Biochemist: The target is isochorismatase from Mycobacteriales.

Target sequence: MSSTVDRARIVRDVAEVLSMRAEQLGDDTDLTDEGLDSVRLMMLVEQWRADGADADFAELAEEQTVNAWVEVLCSR

Starting antibody Fv: VH: QVQLVQSGAEVKKPGSSVKVSCKASGGTDDNFNIHWVRQAPGQGLEWIGRIAASFDLANYNQKFKGRATITADKSTSTAYMELSSLRSEDTAVYYCARILRGYSDAFDYWGQGTLVTVSS VL: QIQLTQSPSSLSASVGDRVTITCSASSSITELYWYQQKPGKAPKAWIYYASNLYSGVPSRFSGSGSGTDYTLTISSLQPEDFATYYCQQKYRGLSTFGGGTKVEIK

Computed backbone of the complex, before any changes:
Amino acid sequence: MSSTVDRARIVRDVAEVLSMRAEQLGDDTDLTDEGLDSVRLMMLVEQWRADGADADFAELAEEQTVNAWVEVLCSR
Amino acid sequence: QVQLVQSGAEVKKPGSSVKVSCKASGGTDDNFNIHWVRQAPGQGLEWIGRIAASFDLANYNQKFKGRATITADKSTSTAYMELSSLRSEDTAVYYCARILRGYSDAFDYWGQGTLVTVSS
Amino acid sequence: QIQLTQSPSSLSASVGDRVTITCSASSSITELYWYQQKPGKAPKAWIYYASNLYSGVPSRFSGSGSGTDYTLTISSLQPEDFATYYCQQKYRGLSTFGGGTKVEIK
Repeated sequence: MSSTVDRARIVRDVAEVLSMRAEQLGDDTDLTDEGLDSVRLMMLVEQWRADGADADFAELAEEQTVNAWVEVLCSR
Repeated sequence: QVQLVQSGAEVKKPGSSVKVSCKASGGTDDNFNIHWVRQAPGQGLEWIGRIAASFDLANYNQKFKGRATITADKSTSTAYMELSSLRSEDTAVYYCARILRGYSDAFDYWGQGTLVTVSS
Repeated sequence: QIQLTQSPSSLSASVGDRVTITCSASSSITELYWYQQKPGKAPKAWIYYASNLYSGVPSRFSGSGSGTDYTLTISSLQPEDFATYYCQQKYRGLSTFGGGTKVEIK
């Protein structure tokens, strides 16, 4: 299922929740090293679900990088 | 300001286990992600594994799977690394390390190191 | 699991020499870091994302490379630069260090 959540949206939302500028965020950066926690991930899941994405907390928690999340959220 | 304080040096017999602690203090970040690295005398750095405490997620160097266990207690901001079935080649200084949030991905903060000596 | 091979394992050089250290990965990587370590001390972060210097690292240090082949260069070696240098890669919650390159001053 294609969602309204694309790479640009993922990068923007992640940067906002981590209080970073989007250009500071590498696509393979381990987001847990940048301060991603379970609360922040659930916030992202909830807002992406609200916009129609098939976002799943456990699946996204397996690998916390923008590239991994693009594959999970944008390839189905 | 972040500080990582490790438990003291230990002398262990072959076949036993050791559990090294790493207490994080300072900073404004209640999420912590601790990596463990060891260095045998005169040798290079060897990554053991890490824990992302908020997720209860631990990842290990394949060399140490089955022997290393990394855990965390968020209430005390303390991470632990336990290494079992100790051998003389496990003699090393064991470091904990972390990255400051919002900075580069290299390990920016290191504990003082814990010498573990395995001898008969 | 990705292996990092550093060359040489050690070298001796004079003050003022140009020094080049290599780090080769067993498969293509995207996140490569360098550390400096002096005896008896914990390592210090030195270079991130292959080529970016950490704050306080002298400009005589540089890094380059992509894919499988990376280098750290000291353009004019100084007495405070003798140390052991390690490369590190990170991928999907895993990490590997190279074996290190010890730089000694003649």

Structural biologist: The structures are predictions, and every verdict on binding is computed from them rather than measured.

Biochemist: With each chain numbered sequentially, the first step is heavy R101N. What happens?

Structural biologist: Predicted binding is about the same. In CDR-H3, the arginine rests against target E34 and hydrogen-bonds to the backbone of target L18 and E34, but lies near the like charge of target R40. Asparagine makes no steady contact, and the antibody docks differently. Lost bonds and relieved repulsion may cancel. The starting design remains the template.

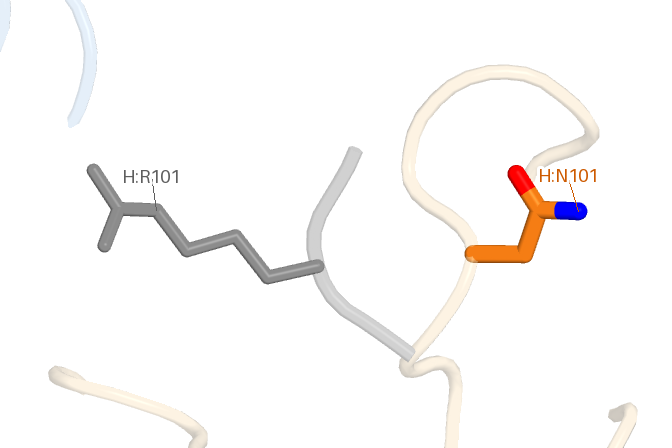
Heavy R101N, with the old binder laid onto the new pose, shows the old side chain in gray and the new in orange, with no target residue (blue in close-ups) near enough to draw. Only one of the repeated predictions is pictured each time, with dashes for its possible hydrogen bonds; some don't hold up in repeat predictions, and the text doesn't count them.

Biochemist: What about heavy S54A, in CDR-H2?

Structural biologist: It is computed to be neutral, so the template stands. Serine lies against target D37 and hydrogen-bonds to the backbone and side chain of target S38, which alanine only grazes. The serine's bonds seem to bring little net benefit.

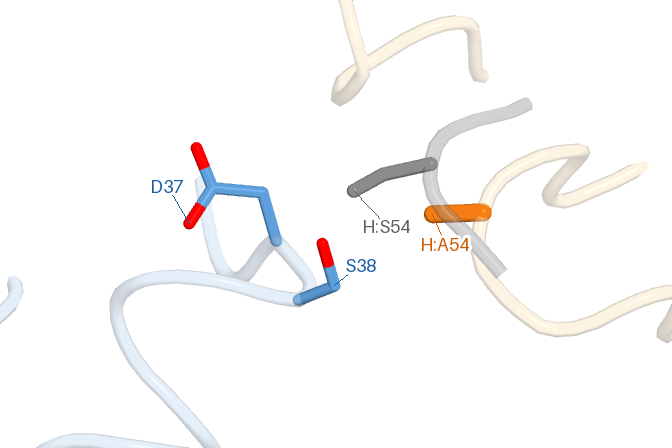
Heavy S54A is shown beside target D37 and S38.

Biochemist: And light R92S, in CDR-L3?

Structural biologist: Predicted binding hardly moves, and arginine stays. Serine still touches target E63 but gives up the salt bridge to it. New contacts may compensate: light Y91 hydrogen-bonds to target E63, the light G93 backbone bonds to target D30, and heavy N31 meets target G35.

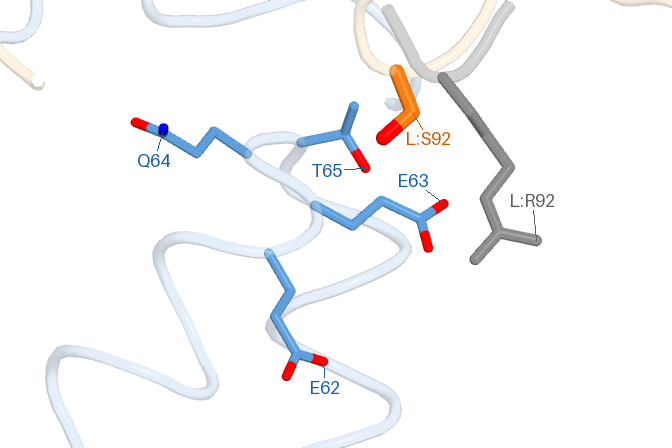
Light R92S appears with target E62, E63, Q64 and T65.

Biochemist: How does heavy R50Y/F55Y fare?

Structural biologist: It is predicted to weaken binding and is dropped. In the template's CDR-H2, heavy R50 forms a salt bridge with target D30 and a hydrogen bond with target T32. Heavy F55 nestles among target T32, L36, D37, S38, L41, F57, A61 and Q64. The variant cannot be placed reliably. Losing the charge or pushing a hydroxyl into a partly hydrophobic patch could each be responsible.

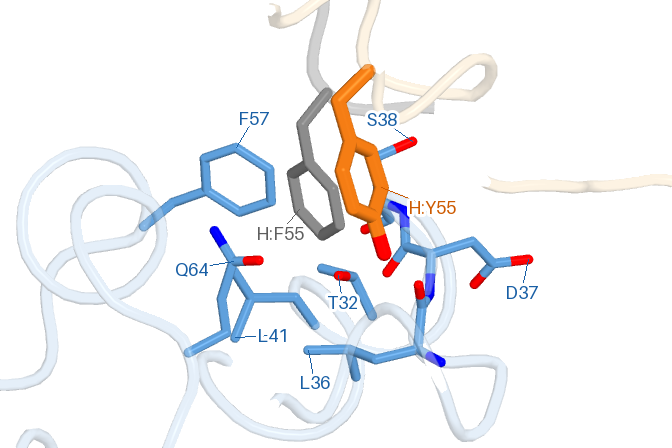
Heavy F55Y, laid onto the earlier pose, is shown among target residues including L36, L41 and F57.

Biochemist: What does heavy D105N do in CDR-H3?

Structural biologist: It is predicted to strengthen binding and becomes the template. Aspartate has no steady partner, whereas asparagine hydrogen-bonds to target E34, and heavy N31 also settles against target G35. The amide removes a negative charge and supplies a hydrogen-bond donor, either of which could suit this acidic stretch.

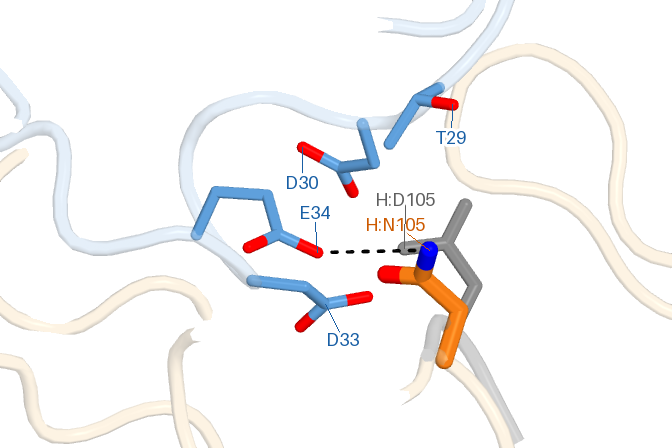
Heavy D105N is drawn with target T29, D30, D33 and E34.

Biochemist: Next is light Y91R, in CDR-L3.

Structural biologist: This is a poorer predicted binder, so tyrosine stays. Its ring leans on target D28, while arginine finds no lasting contact. A nearby acid does not guarantee a salt bridge, and the flat ring probably fits here better than a flexible chain.

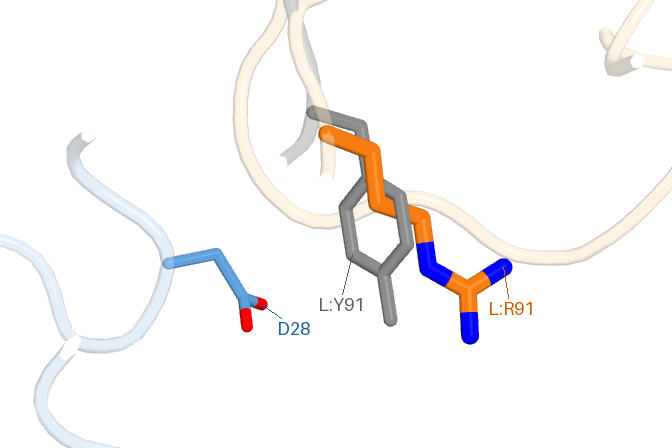
Light Y91R is shown next to target D28.

Biochemist: What comes of heavy N31G/N105D?

Structural biologist: Computed binding is essentially level, and the template keeps both asparagines. In CDR-H1, heavy N31 bonds to the target T32 backbone and touches target G35, while glycine just brushes target L36 and D37. Restoring heavy D105 loses the bond to target E34.

Elsewhere, light T30 and E31 gain contacts with target D28, light R92 loses its salt bridge to that residue, and light Y49 bonds to the target Q24 backbone. These rearrangements may offset the aspartate's return.

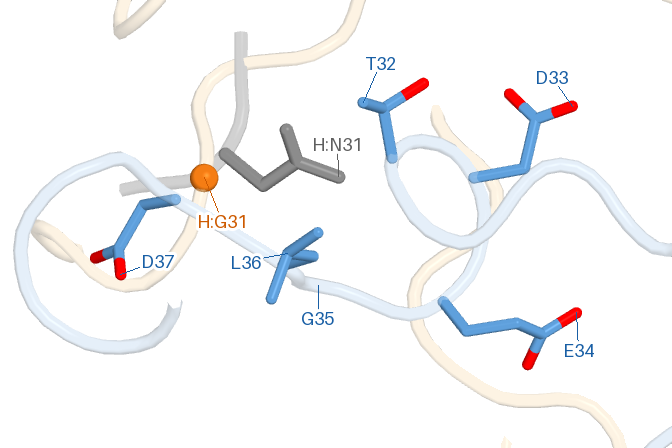
Heavy N31G appears alongside target T32 through D37.

Biochemist: And heavy I99N, in CDR-H3?

Structural biologist: It makes no clear difference to predicted binding and is not kept. Both side chains sit against target D33, and asparagine adds a hydrogen bond to its backbone. However, heavy N33 loses its bond to the target T32 backbone, so the exchange may be even.

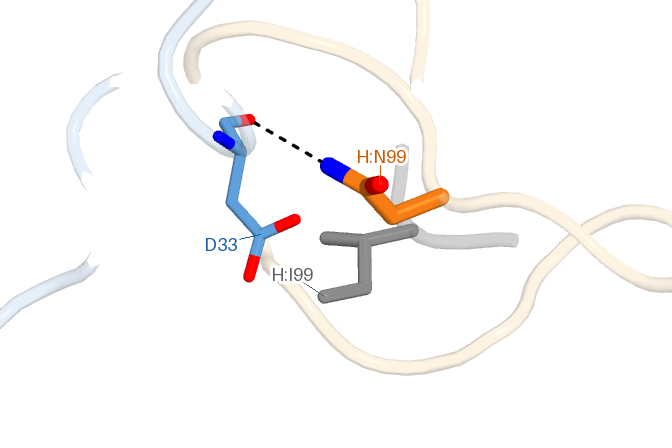
Heavy I99N is drawn with target D33.

Biochemist: Suppose we combine heavy G102A/light R92L.

Structural biologist: The pair is computed to be unfavorable, leaving the template unchanged. Heavy G102 bonds through its backbone to target E34, but alanine only skims target E34 and G35. Light R92 forms salt bridges with target D28 and E63 and touches target T65, whereas leucine scarcely reaches target E63. The pose also shifts, and the loss cannot be assigned to either mutation alone.

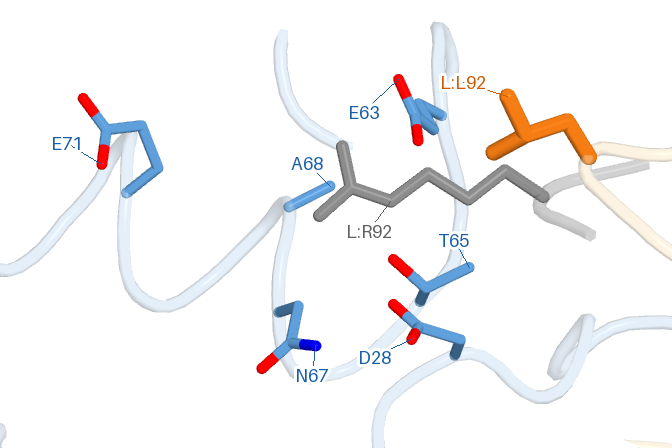
Light R92L is shown with target residues including D28, E63 and T65.

Biochemist: What about heavy F55H/light E31Y?

Structural biologist: That variant is predicted to bind far more weakly and is set aside. Heavy F55 occupies the patch around target L36, L41 and A61, and light E31, in CDR-L1, hydrogen-bonds to the backbone and side chain of target T29. No trustworthy pose emerges for the variant. Histidine may be too polar for the patch, tyrosine may disrupt the bonds to target T29, or both.

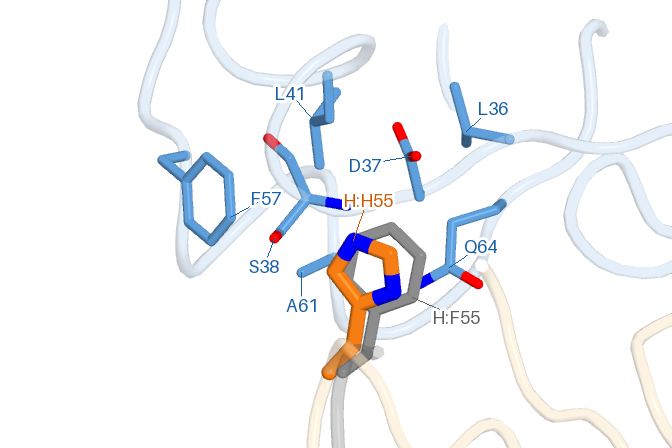
Heavy F55H, laid onto the earlier pose, appears among target residues including L36, L41, F57 and A61.

Biochemist: How does heavy S54D turn out?

Structural biologist: It is computed to be favorable and joins the template. Aspartate keeps the hydrogen bonds to the backbone and side chain of target S38 and fits snugly against that residue. The gain comes despite the like charge of target D37 and a lost bond from light E31 to the target T29 backbone.

Target S38 lies where a loop enters a helix, and exposed backbone NH groups at such sites often welcome a carboxylate. That could explain why aspartate helps while serine and alanine are about equal.

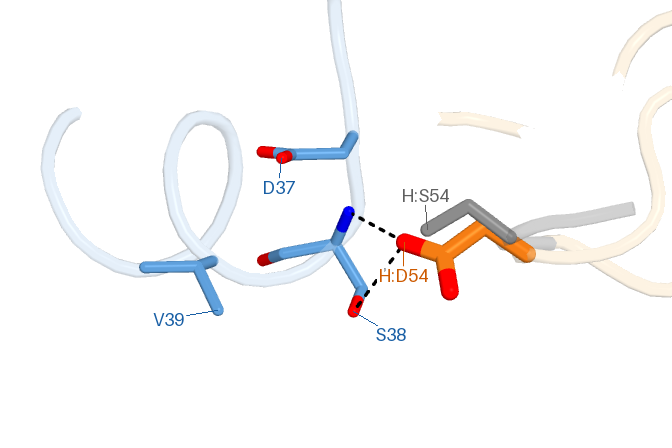
Heavy S54D is drawn beside target D37, S38 and V39.

Biochemist: The next step is heavy N33R, in CDR-H1.

Structural biologist: The mutation is predicted to weaken binding, so asparagine remains. It hydrogen-bonds to the side chains of target T32 and D33 and to the target T32 backbone. Arginine presses against that threonine but retains only the backbone bond. Heavy H35 also loses its bond to target D33, although heavy N31 gains one to the target G35 backbone. The long side chain probably upsets a compact polar network.

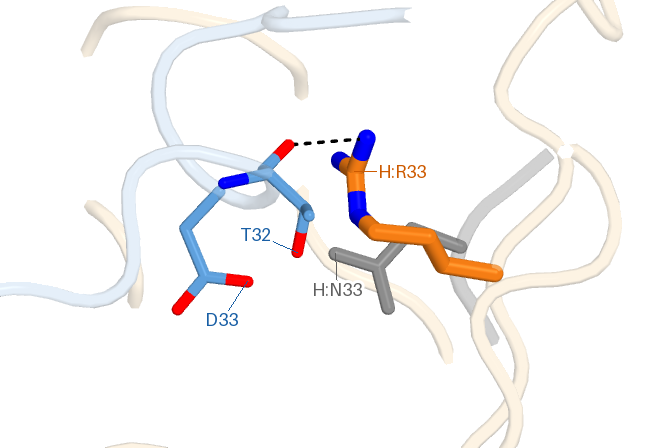
Heavy N33R is shown with target T32 and D33.

Biochemist: And light R92S/G93S?

Structural biologist: This variant is predicted to bind more tightly, and both serines are carried forward. Light S92 keeps the backbone-to-backbone bond with target D28. It trades arginine's salt bridges to target D28 and E63 for a hydrogen bond and close contact with target E63. Light S93, like glycine, only grazes target D30, and heavy D54 loses some packing against target S38.

These contacts do not readily explain the gain. Light R92S alone is neutral on an earlier template, but light G93S is not isolated, so the credit belongs to the pair.

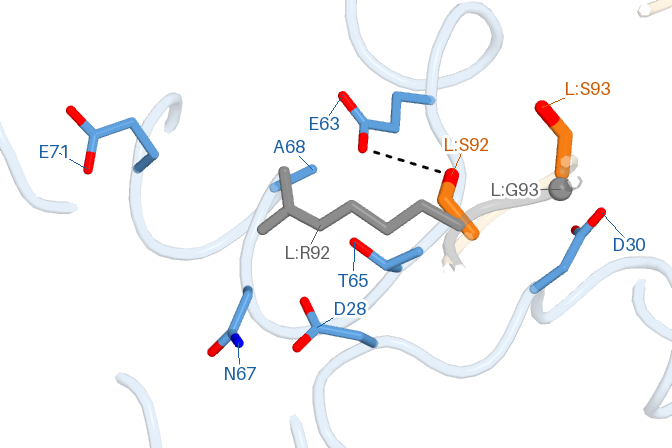
Light R92S/G93S appears with target residues including D28, D30, E63 and T65.

Biochemist: What does heavy R50E do?

Structural biologist: It gives a far poorer predicted binder and is rejected. Arginine pairs with target D30 and hydrogen-bonds to target T32. The variant's placement is uncertain, but glutamate would presumably turn that attraction into repulsion. As a single mutation, this makes a clearer case for arginine than the earlier tyrosine pair does.

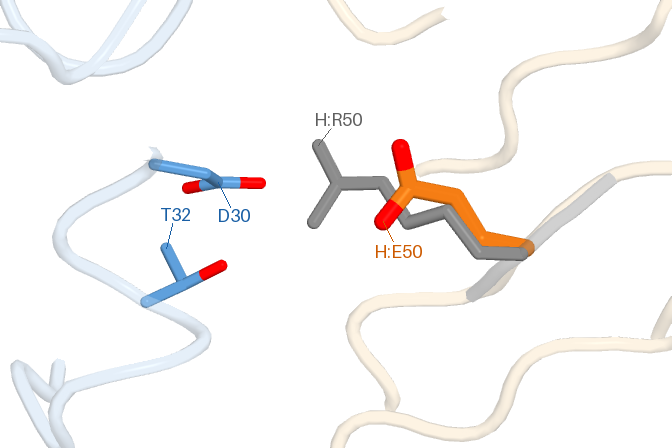
Heavy R50E, laid onto the earlier pose, is shown with target D30 and T32.

Biochemist: How about heavy N105G?

Structural biologist: Predicted binding is much the same, and the template holds. Here asparagine only brushes target T29, D33 and E34, and glycine just reaches target E34. Heavy R101 gains contact with target G35 but nears the like charge of target R40, while heavy F55 loses contact with target F57. Since glycine serves about as well, heavy D105N may owe more to removing a charge than to adding a bond.

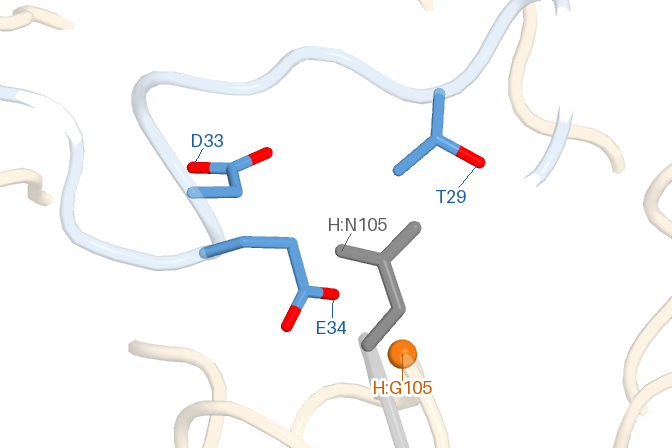
Heavy N105G is drawn with target T29, D33 and E34.

Biochemist: What follows from light S92N?

Structural biologist: It is computed to be unfavorable, so serine stays. Asparagine still touches and hydrogen-bonds to target E63, but the backbone bond with target D28 disappears. A new bond from light S93 to target D30 apparently falls short of compensating. The larger side chain may pull the loop out of alignment.

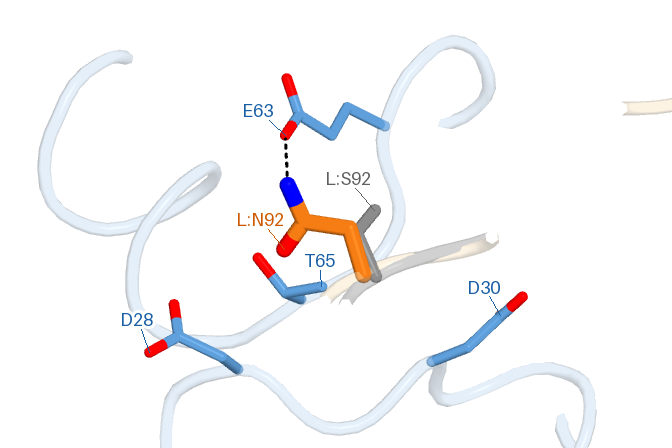
Light S92N is shown among target D28, D30, E63 and T65.

Biochemist: And heavy D54T/I99N?

Structural biologist: Together they are predicted to weaken binding greatly, and neither is kept. Heavy T54 still lies against target D37 but loses the hydrogen bonds to target S38. Heavy N99 again bonds to the target D33 backbone, and heavy R101 picks up contacts with target L18 and E34. Heavy I99N alone is neutral on an earlier template, which casts suspicion on the branched, uncharged threonine, though the mutations may interact.

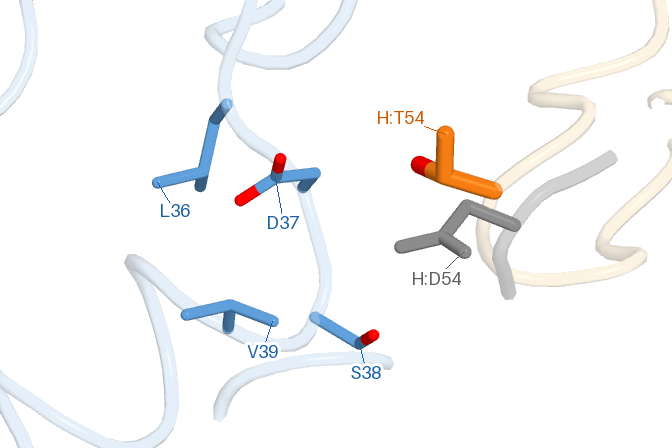
Heavy D54T appears beside target L36, D37, S38 and V39.

Biochemist: What happens with heavy A52G/light S92T?

Structural biologist: The pair is computed to be strongly unfavorable and is discarded. Heavy A52, in CDR-H2, rests on target T32, and light S92 bonds to target E63 and the target D28 backbone. The variant has no dependable pose to inspect. Glycine removes a methyl group and can loosen a loop, while threonine adds a branch beside the backbone, so either could contribute.

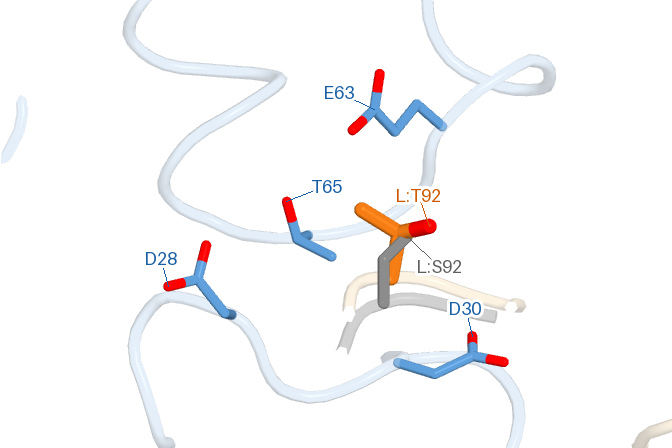
Light S92T, laid onto the earlier pose, is drawn with target D28, D30, E63 and T65.

Biochemist: Which design comes out best overall?

Structural biologist: The template carrying heavy S54D/D105N and light R92S/G93S. It is a far better predicted binder than the start, and its interface is modelled with confidence.

Final sequence: VH: QVQLVQSGAEVKKPGSSVKVSCKASGGTDDNFNIHWVRQAPGQGLEWIGRIAADFDLANYNQKFKGRATITADKSTSTAYMELSSLRSEDTAVYYCARILRGYSNAFDYWGQGTLVTVSS VL: QIQLTQSPSSLSASVGDRVTITCSASSSITELYWYQQKPGKAPKAWIYYASNLYSGVPSRFSGSGSGTDYTLTISSLQPEDFATYYCQQKYSSLSTFGGGTKVEIK

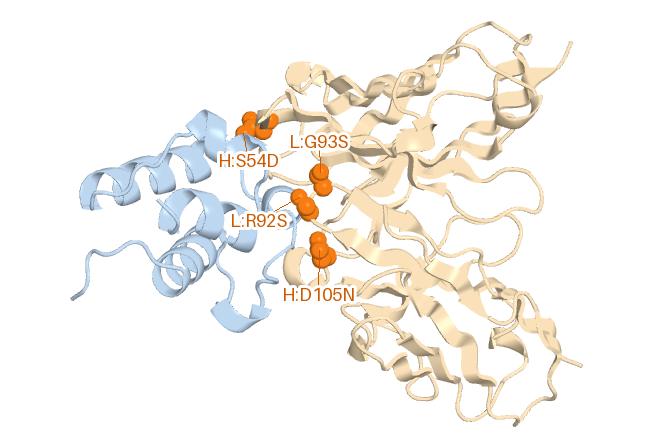
The whole final complex shows the target in pale blue and the binder in pale orange, with side chains that differ from the start as orange spheres.

Biochemist: So what does this target want from a binder?

Structural biologist: The predictions favor well-placed partners for the acidic stretch from target D28 to E34. Heavy R50 and light K90 supply positive charges for target D30 and D33, respectively. Heavy N31, N33 and H35 form a hydrogen-bond network around target T32 and D33, with small heavy A52 against the threonine. Light E31 bonds to target T29, and the light Y91 ring covers target D28.

Nearby, they favor aspartate at heavy 54 to engage target S38, and phenylalanine at heavy 55 for the patch around target L41, F57 and A61, though that phenylalanine is only replaced in paired mutations. They also favor serines at light 92 and 93 together, with light S92 meeting target D28 and E63, and they lean toward an uncharged residue at heavy 105.

They argue against an acid at heavy 50, asparagine at light 92 and, less certainly, threonine at heavy 54. Arginine at heavy 33 or light 91 is also computed to be unfavorable: even on this acidic surface, added positive charge seems a poor trade for a side chain that already fits.